Target, a bacterial CdiI immunity protein domain: MKTLADMTFEYIWLMMFGDEDQIAPDYAVQLQESLSLYFNEMTSAEKSALSQAAERARDFLLADPDENGFTPQALVSNEQREMLDAFISGEAFESFL

Starting nanobody: ELQLVESGGGLVQAGGSLTVSCAASGRTISNFFLGWSRQAPGKERELVAGIMSSGRTEYADSVKGRFTISRDNAKNTLYLQMNSLKPEDTAMYYCAALDLRFFVSGERSDYLYWGQGTQVTVSG

A model of the two together, with the target as the first chain:
């Protein structure tokens, strides 16, 4: 389930935060509106796996710089941080439209 | 394998301007988070500017309004235009690229690429 959850989280991320050269904005809105239908059908185990994928994504994106440290940390927007938190806490599965 | 080569560094007087470039080879840079970091003697390397594939940019407070990052995907090249240079901008400037296609399941060190650096020296 880990690999499927990682892939699913990456595609949700691209849909929400990808640029318009990758996903047309109108199409991204349609996809976002459909997510609640899938979340309503997911098991607790599936939701937990997706929350863990969001935790791995947070660790990758927000890790402090290492000794040669280049990090995207400063470019992670407040909106992106809120999404990470919502998926980690499980709030995303209750309020996502 | 992605390789990055910086150029354009040199000696410039305070208040002057300089553009540094980063030529990429081996892969296209269109799917990368790209940035410039700098390291002054005895200091930690710091990110001064970053740019996403979307064109969204961010700058360190110390360079905001003076530095402009840009990318030319057709030339596979990243740029940093530095204006109103100060002696404290003296550092080795490194081009960096982070492959974001596998960010959920990967280790950063496996997807982070660095150039060799180009020296910028600002004399007062």
């Amino acid at each position: 389930m880990k690999t499927l959850a990682d892939m699913t989280f990456e595609y949700i991320w691209l849909m929400m935060f990808g640029d318009e050269d990758q996903i047309a904005p109108d199409y991204a809105v349609q996809l976002q509106e459909s997510l609640s239908l899938y979340f309503n059908e997911m098991t607790s185990a599936e939701k937990s796996a997706l929350s863990q994928a969001a935790e791995r994504a947070r660790d990758f994106l927000l890790a402090d710089p290492d000794e040669n440290g280049f990090t995207p940390q400063a470019l992670v927007s407040n909106e992106q941080r809120e999404m990470l938190d919502a998926f980690i806490s499980g709030e995303a599965f209750e309020s996502f439209l | 394998e992605l390789q990055l080569v910086e150029s354009g560094g040199g000696l410039v007087q305070a208040g002057g301007s300089l553009t540094v470039s980063c030529a990429a080879s081996g892969r296209t840079i269109s799917n990368f988070f790209l940035g410039w970091s700098r390291q002054a003697p005895g200091k930690e390397r710091e990110l001064v500017a970053g740019i996403m594939s979307s064109g969204r940019t961010e700058y360190a407070d110390s360079v905001k309004g003076r530095f402009t990052i840009s990318r030319d995907n057709a030339k596979n090249t990243l740029y940093l235009q530095m204006n109103s240079l100060k002696p404290e901008d003296t550092a080795m400037y490194y081009c960096a690229a982070l492959d974001l296609r596998f960010f959920v399941s990967g280790e950063r060190s496996d997807y982070l690429y660095w150039g060799q650096g180009t020296q910028v020296t600002v004399s007062g």

The site is largely helical. It includes the target's hydrophobic F9, W13, F60 and L61, its charged D6, E10 and R56, and a loop carrying F70 and P72. Numbering runs sequentially along each chain, with no antibody scheme.

All structures here are models, and all binding outcomes are predicted from them rather than measured. Each variant is built on and compared with the reference, the best design so far. At first that is the starting nanobody, which cannot be placed on the target with confidence.

## Variant 1: F103I

Replacing phenylalanine with isoleucine at CDR3 position 103 leaves computed binding about the same. Neither version settles into a reliable pose, so there are no contacts to compare. The starting design remains the reference.

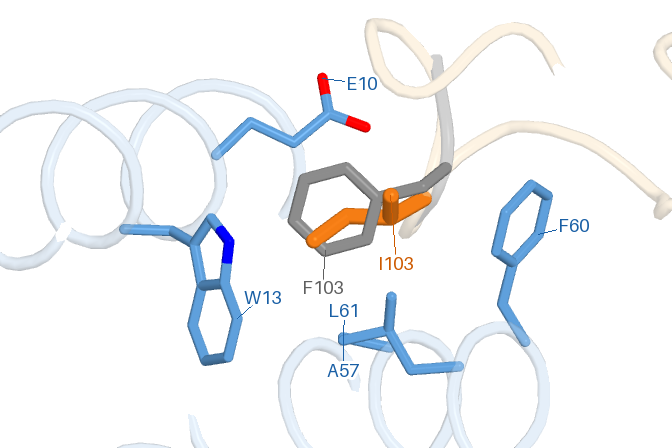
F103I, with the old side chain in gray, the new one in orange, and target E10, W13, A57, F60 and L61 in blue. Throughout, dashed lines are the polar contacts of just the one model drawn; the text counts only contacts that most of the models share.

## Variant 2: S53N+F102Y+V104T+R108F

With S53N in CDR2 and F102Y+V104T+R108F in CDR3, computed binding goes up sharply, and this variant becomes the reference.

The nanobody now has a defined pose. Its F108 lies against target F60, A63, D66, F70, T71 and P72, a largely nonpolar surface that plausibly suits a phenyl ring better than arginine. T104 rests on target D6 and E10, hydrogen bonds to E10, and makes a backbone hydrogen bond to target R56. Threonine keeps valine's branched shape while adding a hydroxyl, a good match for an acidic patch. Y102 only grazes target F60, and N53 has no lasting contact. F108 and T104 look like the main contributors, but this variant cannot separate the four mutations.

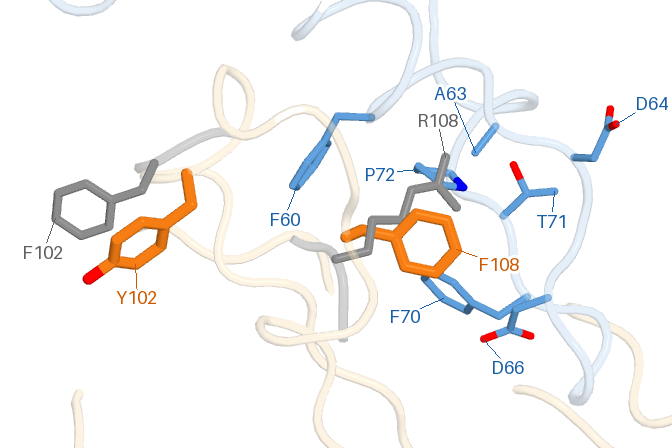
R108F and F102Y, shown with target F60, A63, D66, F70 and P72.

## Variant 3: F103I

In this background, F103I scores above the reference and is carried forward. Isoleucine keeps the phenylalanine's contacts with target F9, W13, A57, F60 and L61, gives up E10, and gains a backbone-to-backbone hydrogen bond with A57. Next door, T104 picks up target A53. The smaller side chain may let CDR3 sit closer to the helix. The same mutation made no difference earlier, which suggests it helps only once the loop is anchored.

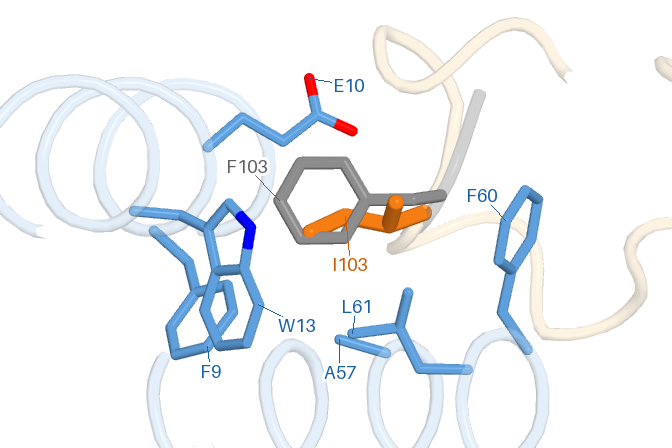
F103I among target F9, E10, W13, A57, F60 and L61.

## Variant 4: E107A

E107A in CDR3 scores level with the reference and is not kept. Glutamate and alanine both just brush target F60, so the charge appears to contribute little.

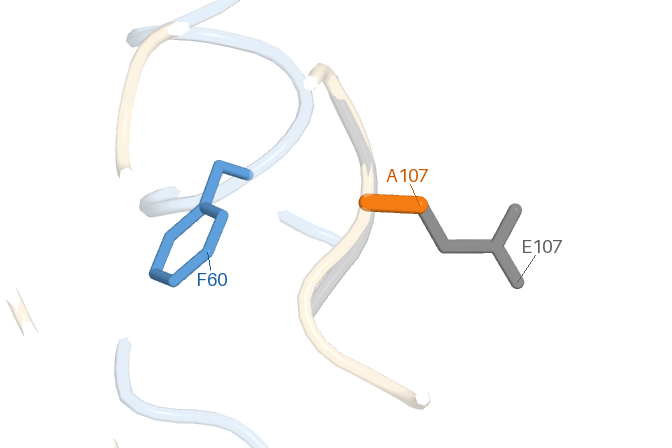
E107A beside target F60.

## Variant 5: L98Y

Computed binding goes down steeply with L98Y in CDR3. The leucine nestles against target F60, F70 and P72, whereas the tyrosine variant has no dependable pose. A longer, rigid ring with a polar tip probably does not fit there, and L98 stays.

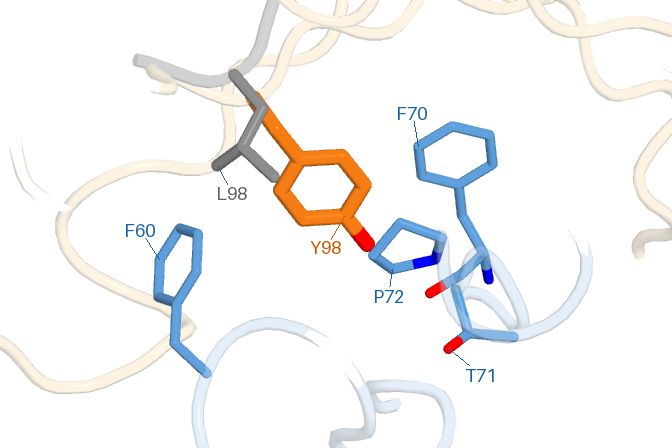
L98Y with target F60, F70, T71 and P72.

## Variant 6: S54N

The CDR2 mutation S54N makes no real difference to the score and is left behind. Serine skims target F17 through E20, and asparagine skims F17, G18 and Q80. Neither engages firmly, as expected at the rim of an interface.

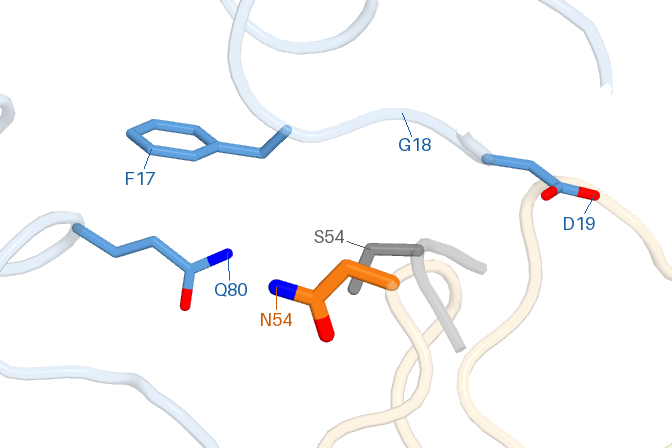
S54N near target F17, G18, D19 and Q80.

## Variant 7: N31V+L98I+F108N+L112Q

Combining N31V in CDR1 with L98I+F108N+L112Q in CDR3 gives a variant that is inferior by the score, so none is kept.

N108 still touches target F60 and hydrogen bonds to its backbone, but loses the phenylalanine's spread across the target loop. I98 lets go of target P72, and Q112 only brushes target D66, N68 and F70, where leucine sat firmly on F70. V31 has no steady partner, while binder F33 gains target T71. Thinner hydrophobic coverage of the loop is a likely cause, though no single mutation can be blamed.

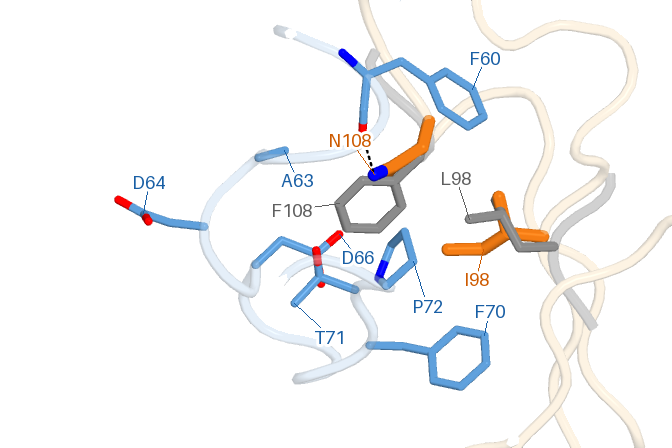
F108N and L98I with target F60, A63, D66, F70 and P72.

## Variant 8: F33H+T104E+S105A+F108V

F33H in CDR1 plus T104E+S105A+F108V in CDR3 scores far below the reference and is dropped. The pose becomes uncertain, so only the old contacts offer clues. T104E brings a negative charge toward target D6 and E10, F108V shrinks a broad contact, and F33H puts a more polar ring where phenylalanine met target P72 and L75. S105 was scarcely involved. Any of the other three could account for the loss.

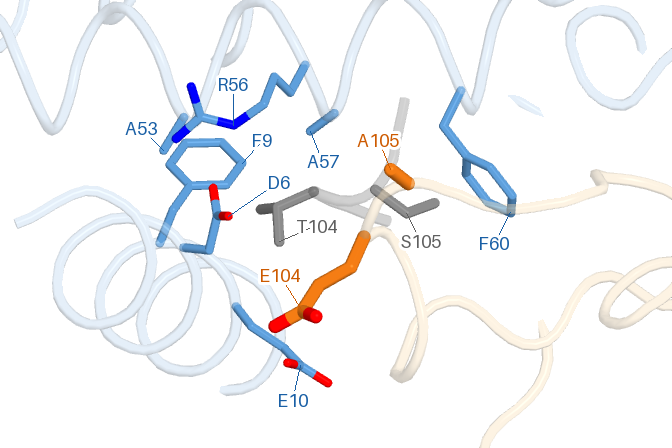
T104E and S105A with target D6, E10, R56 and F60.

## Variant 9: L112P

L112P, late in CDR3, sends computed binding far down. Proline still contacts target F70, but I103 loses its backbone bond to target A57, and F108 comes off target F60 and A63. New contacts from binder F33 to target T71 and binder E58 to target A74 do not compensate. Proline's constrained backbone may reshape the whole loop, and the reference stands.

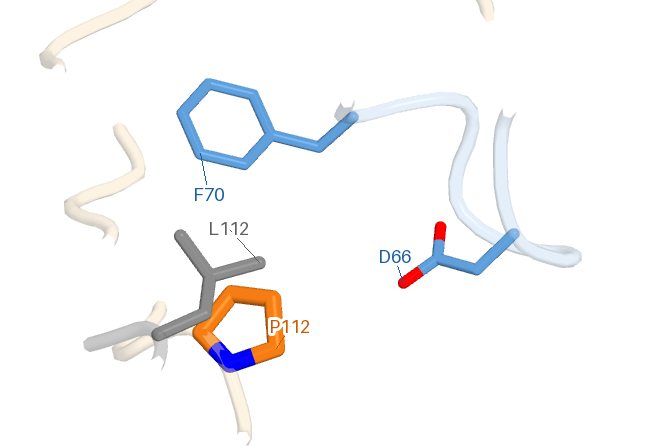
L112P beside target D66 and F70.

## Variant 10: L112S

Serine at the same position is far inferior by the score and is discarded. It has no steady hold on target F70, and binder F108 also loses target F70, T71 and P72. This suggests that L112 both touches the target and helps position F108.

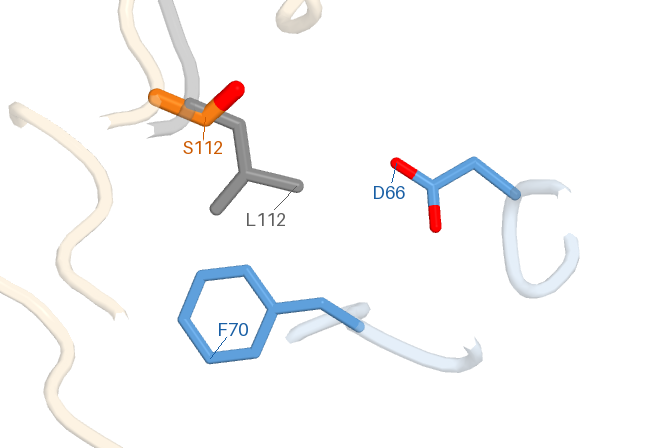
L112S with target D66 and F70.

## Variant 11: R56N+Y102Q+G106V+L112V

With R56N in CDR2 and Y102Q+G106V+L112V in CDR3, computed binding goes down heavily, leaving the reference unchanged. No trustworthy pose remains. Binder R56 had lain along target L75 and S77 and hydrogen bonded to the L75 backbone, a reach asparagine may lack. L112V shortens a sensitive side chain. Y102 and G106 made only glancing contacts, although replacing glycine could strain the loop. These effects cannot be untangled here.

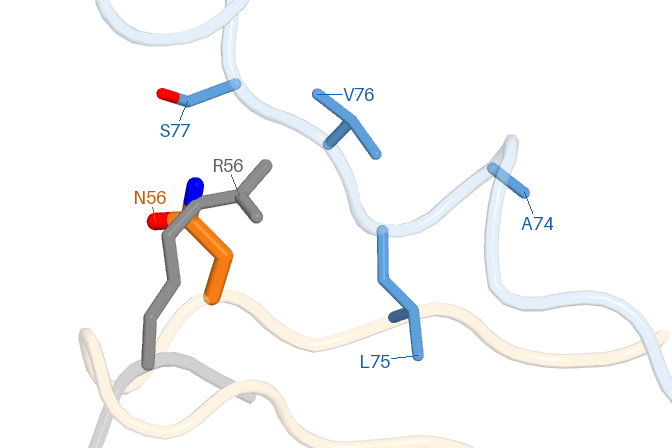
Binder R56N with target A74, L75, V76 and S77.

## Variant 12: T104R

On its own, T104R scores far below the reference, so threonine stays. It fits among target D6, F9, E10 and A53, with hydrogen bonds to target E10 and R56, while the arginine variant cannot be placed reliably. A positive charge might seem ideal beside acidic residues, but the space probably calls for something small. That would also fit the result with T104E in variant 8.

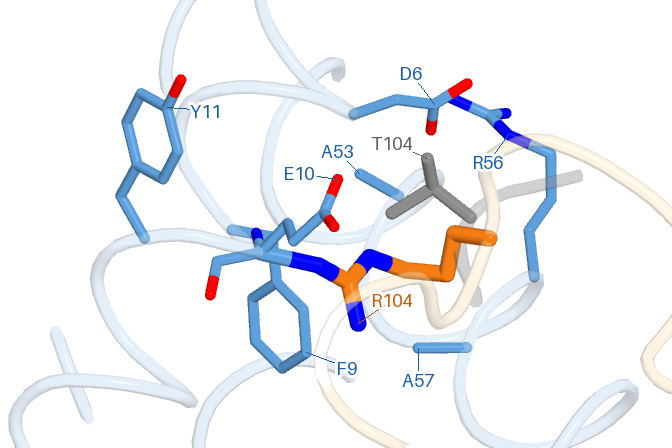
T104R among target D6, F9, E10, A53 and R56.

## Variant 13: L112M

Computed binding goes down with L112M, though less than with proline or serine, and leucine is retained. Methionine keeps the contact with target F70, but binder A96 loses its own. Hydrophobicity alone seems insufficient, and leucine's branched shape may organize this cluster better.

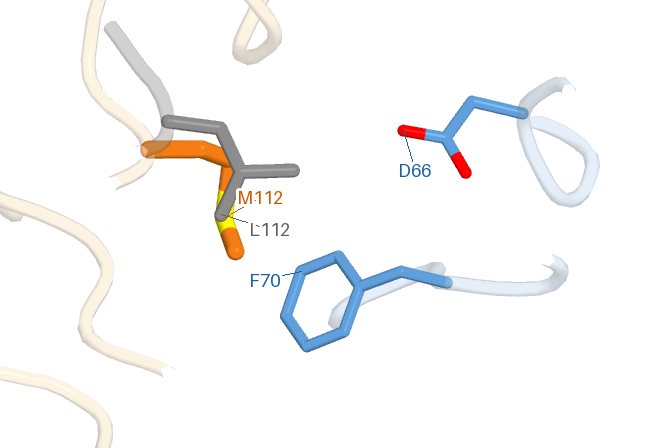
L112M next to target D66 and F70.

## Variant 14: F33L

F33L in CDR1 is superior by the score and becomes the reference. Leucine sits against target P72 and L75 just as phenylalanine did, so the contacts do not explain the gain. A smaller nonpolar side chain may simply fit more comfortably.

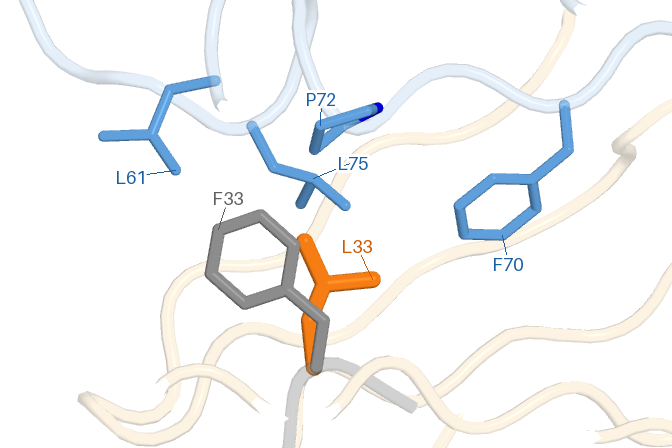
F33L with target L61, F70, P72 and L75.

## Variant 15: E107K

Reversing a CDR3 charge with E107K leaves the score essentially where it was, and glutamate stays. Lysine, too, only grazes target F60. Together with E107A, this suggests that charge matters little here.

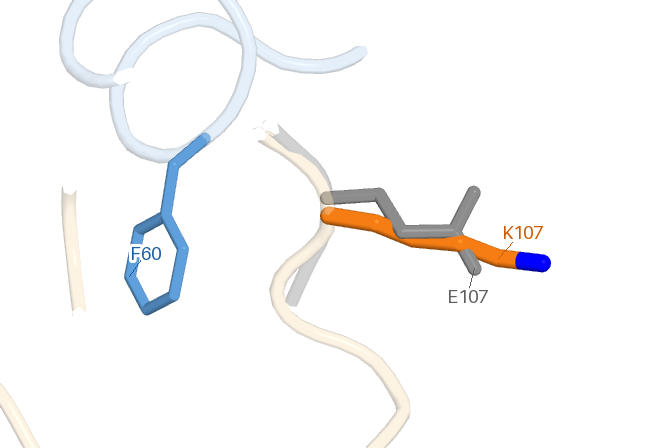
E107K beside target F60.

## Variant 16: N31T

N31T in CDR1 scores about even with the reference and is not adopted. Asparagine lightly touches target L14 and Q22, and threonine makes no consistent contact, so there was apparently little to lose.

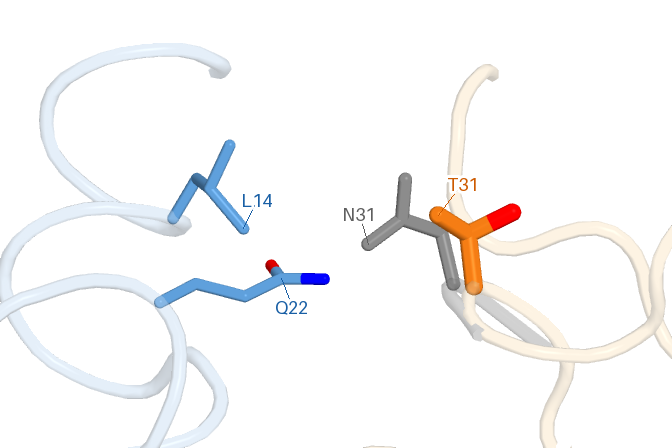
N31T near target L14 and Q22.

## What this target wants

The best design is variant 14, which carries F33L+S53N+F102Y+F103I+V104T+R108F. It scores far above the start and has a confidently predicted interface.

Final sequence: ELQLVESGGGLVQAGGSLTVSCAASGRTISNFLLGWSRQAPGKERELVAGIMNSGRTEYADSVKGRFTISRDNAKNTLYLQMNSLKPEDTAMYYCAALDLRYITSGEFSDYLYWGQGTQVTVSG

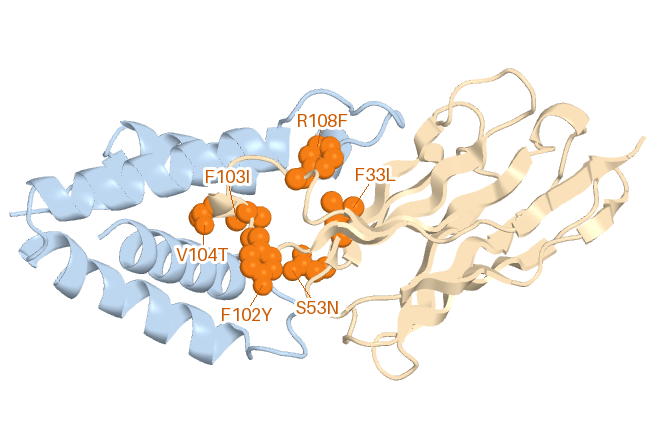
The final complex, with the target in pale blue, the binder in pale orange, and side chains that differ from the start as orange spheres.

The predictions favor a CDR3 that covers both the target's helices and its loop. On the helices, that means a compact hydrophobic residue, I103, against target F9, W13, A57, F60 and L61, and a small hydrogen-bonding one, T104, beside target D6 and E10. Toward the loop, it means an aromatic F108 and a leucine at 98, each spanning target F60, F70 and P72. Binder L112, A96 and framework L47 and W114 also gather around target F70.

The other CDRs add support. A medium-sized nonpolar L33 meets target P72 and L75, binder R56 and E58 engage target L75, and binder S30 hydrogen bonds to target Q22.

The models disfavor a bulky ring at binder position 98, long charged side chains at 104, and every replacement tried for L112. Smaller residues at 108 also fare poorly, though they appear only alongside other mutations. The single mutations tried at peripheral positions 31, 54 and 107 hardly move predicted binding.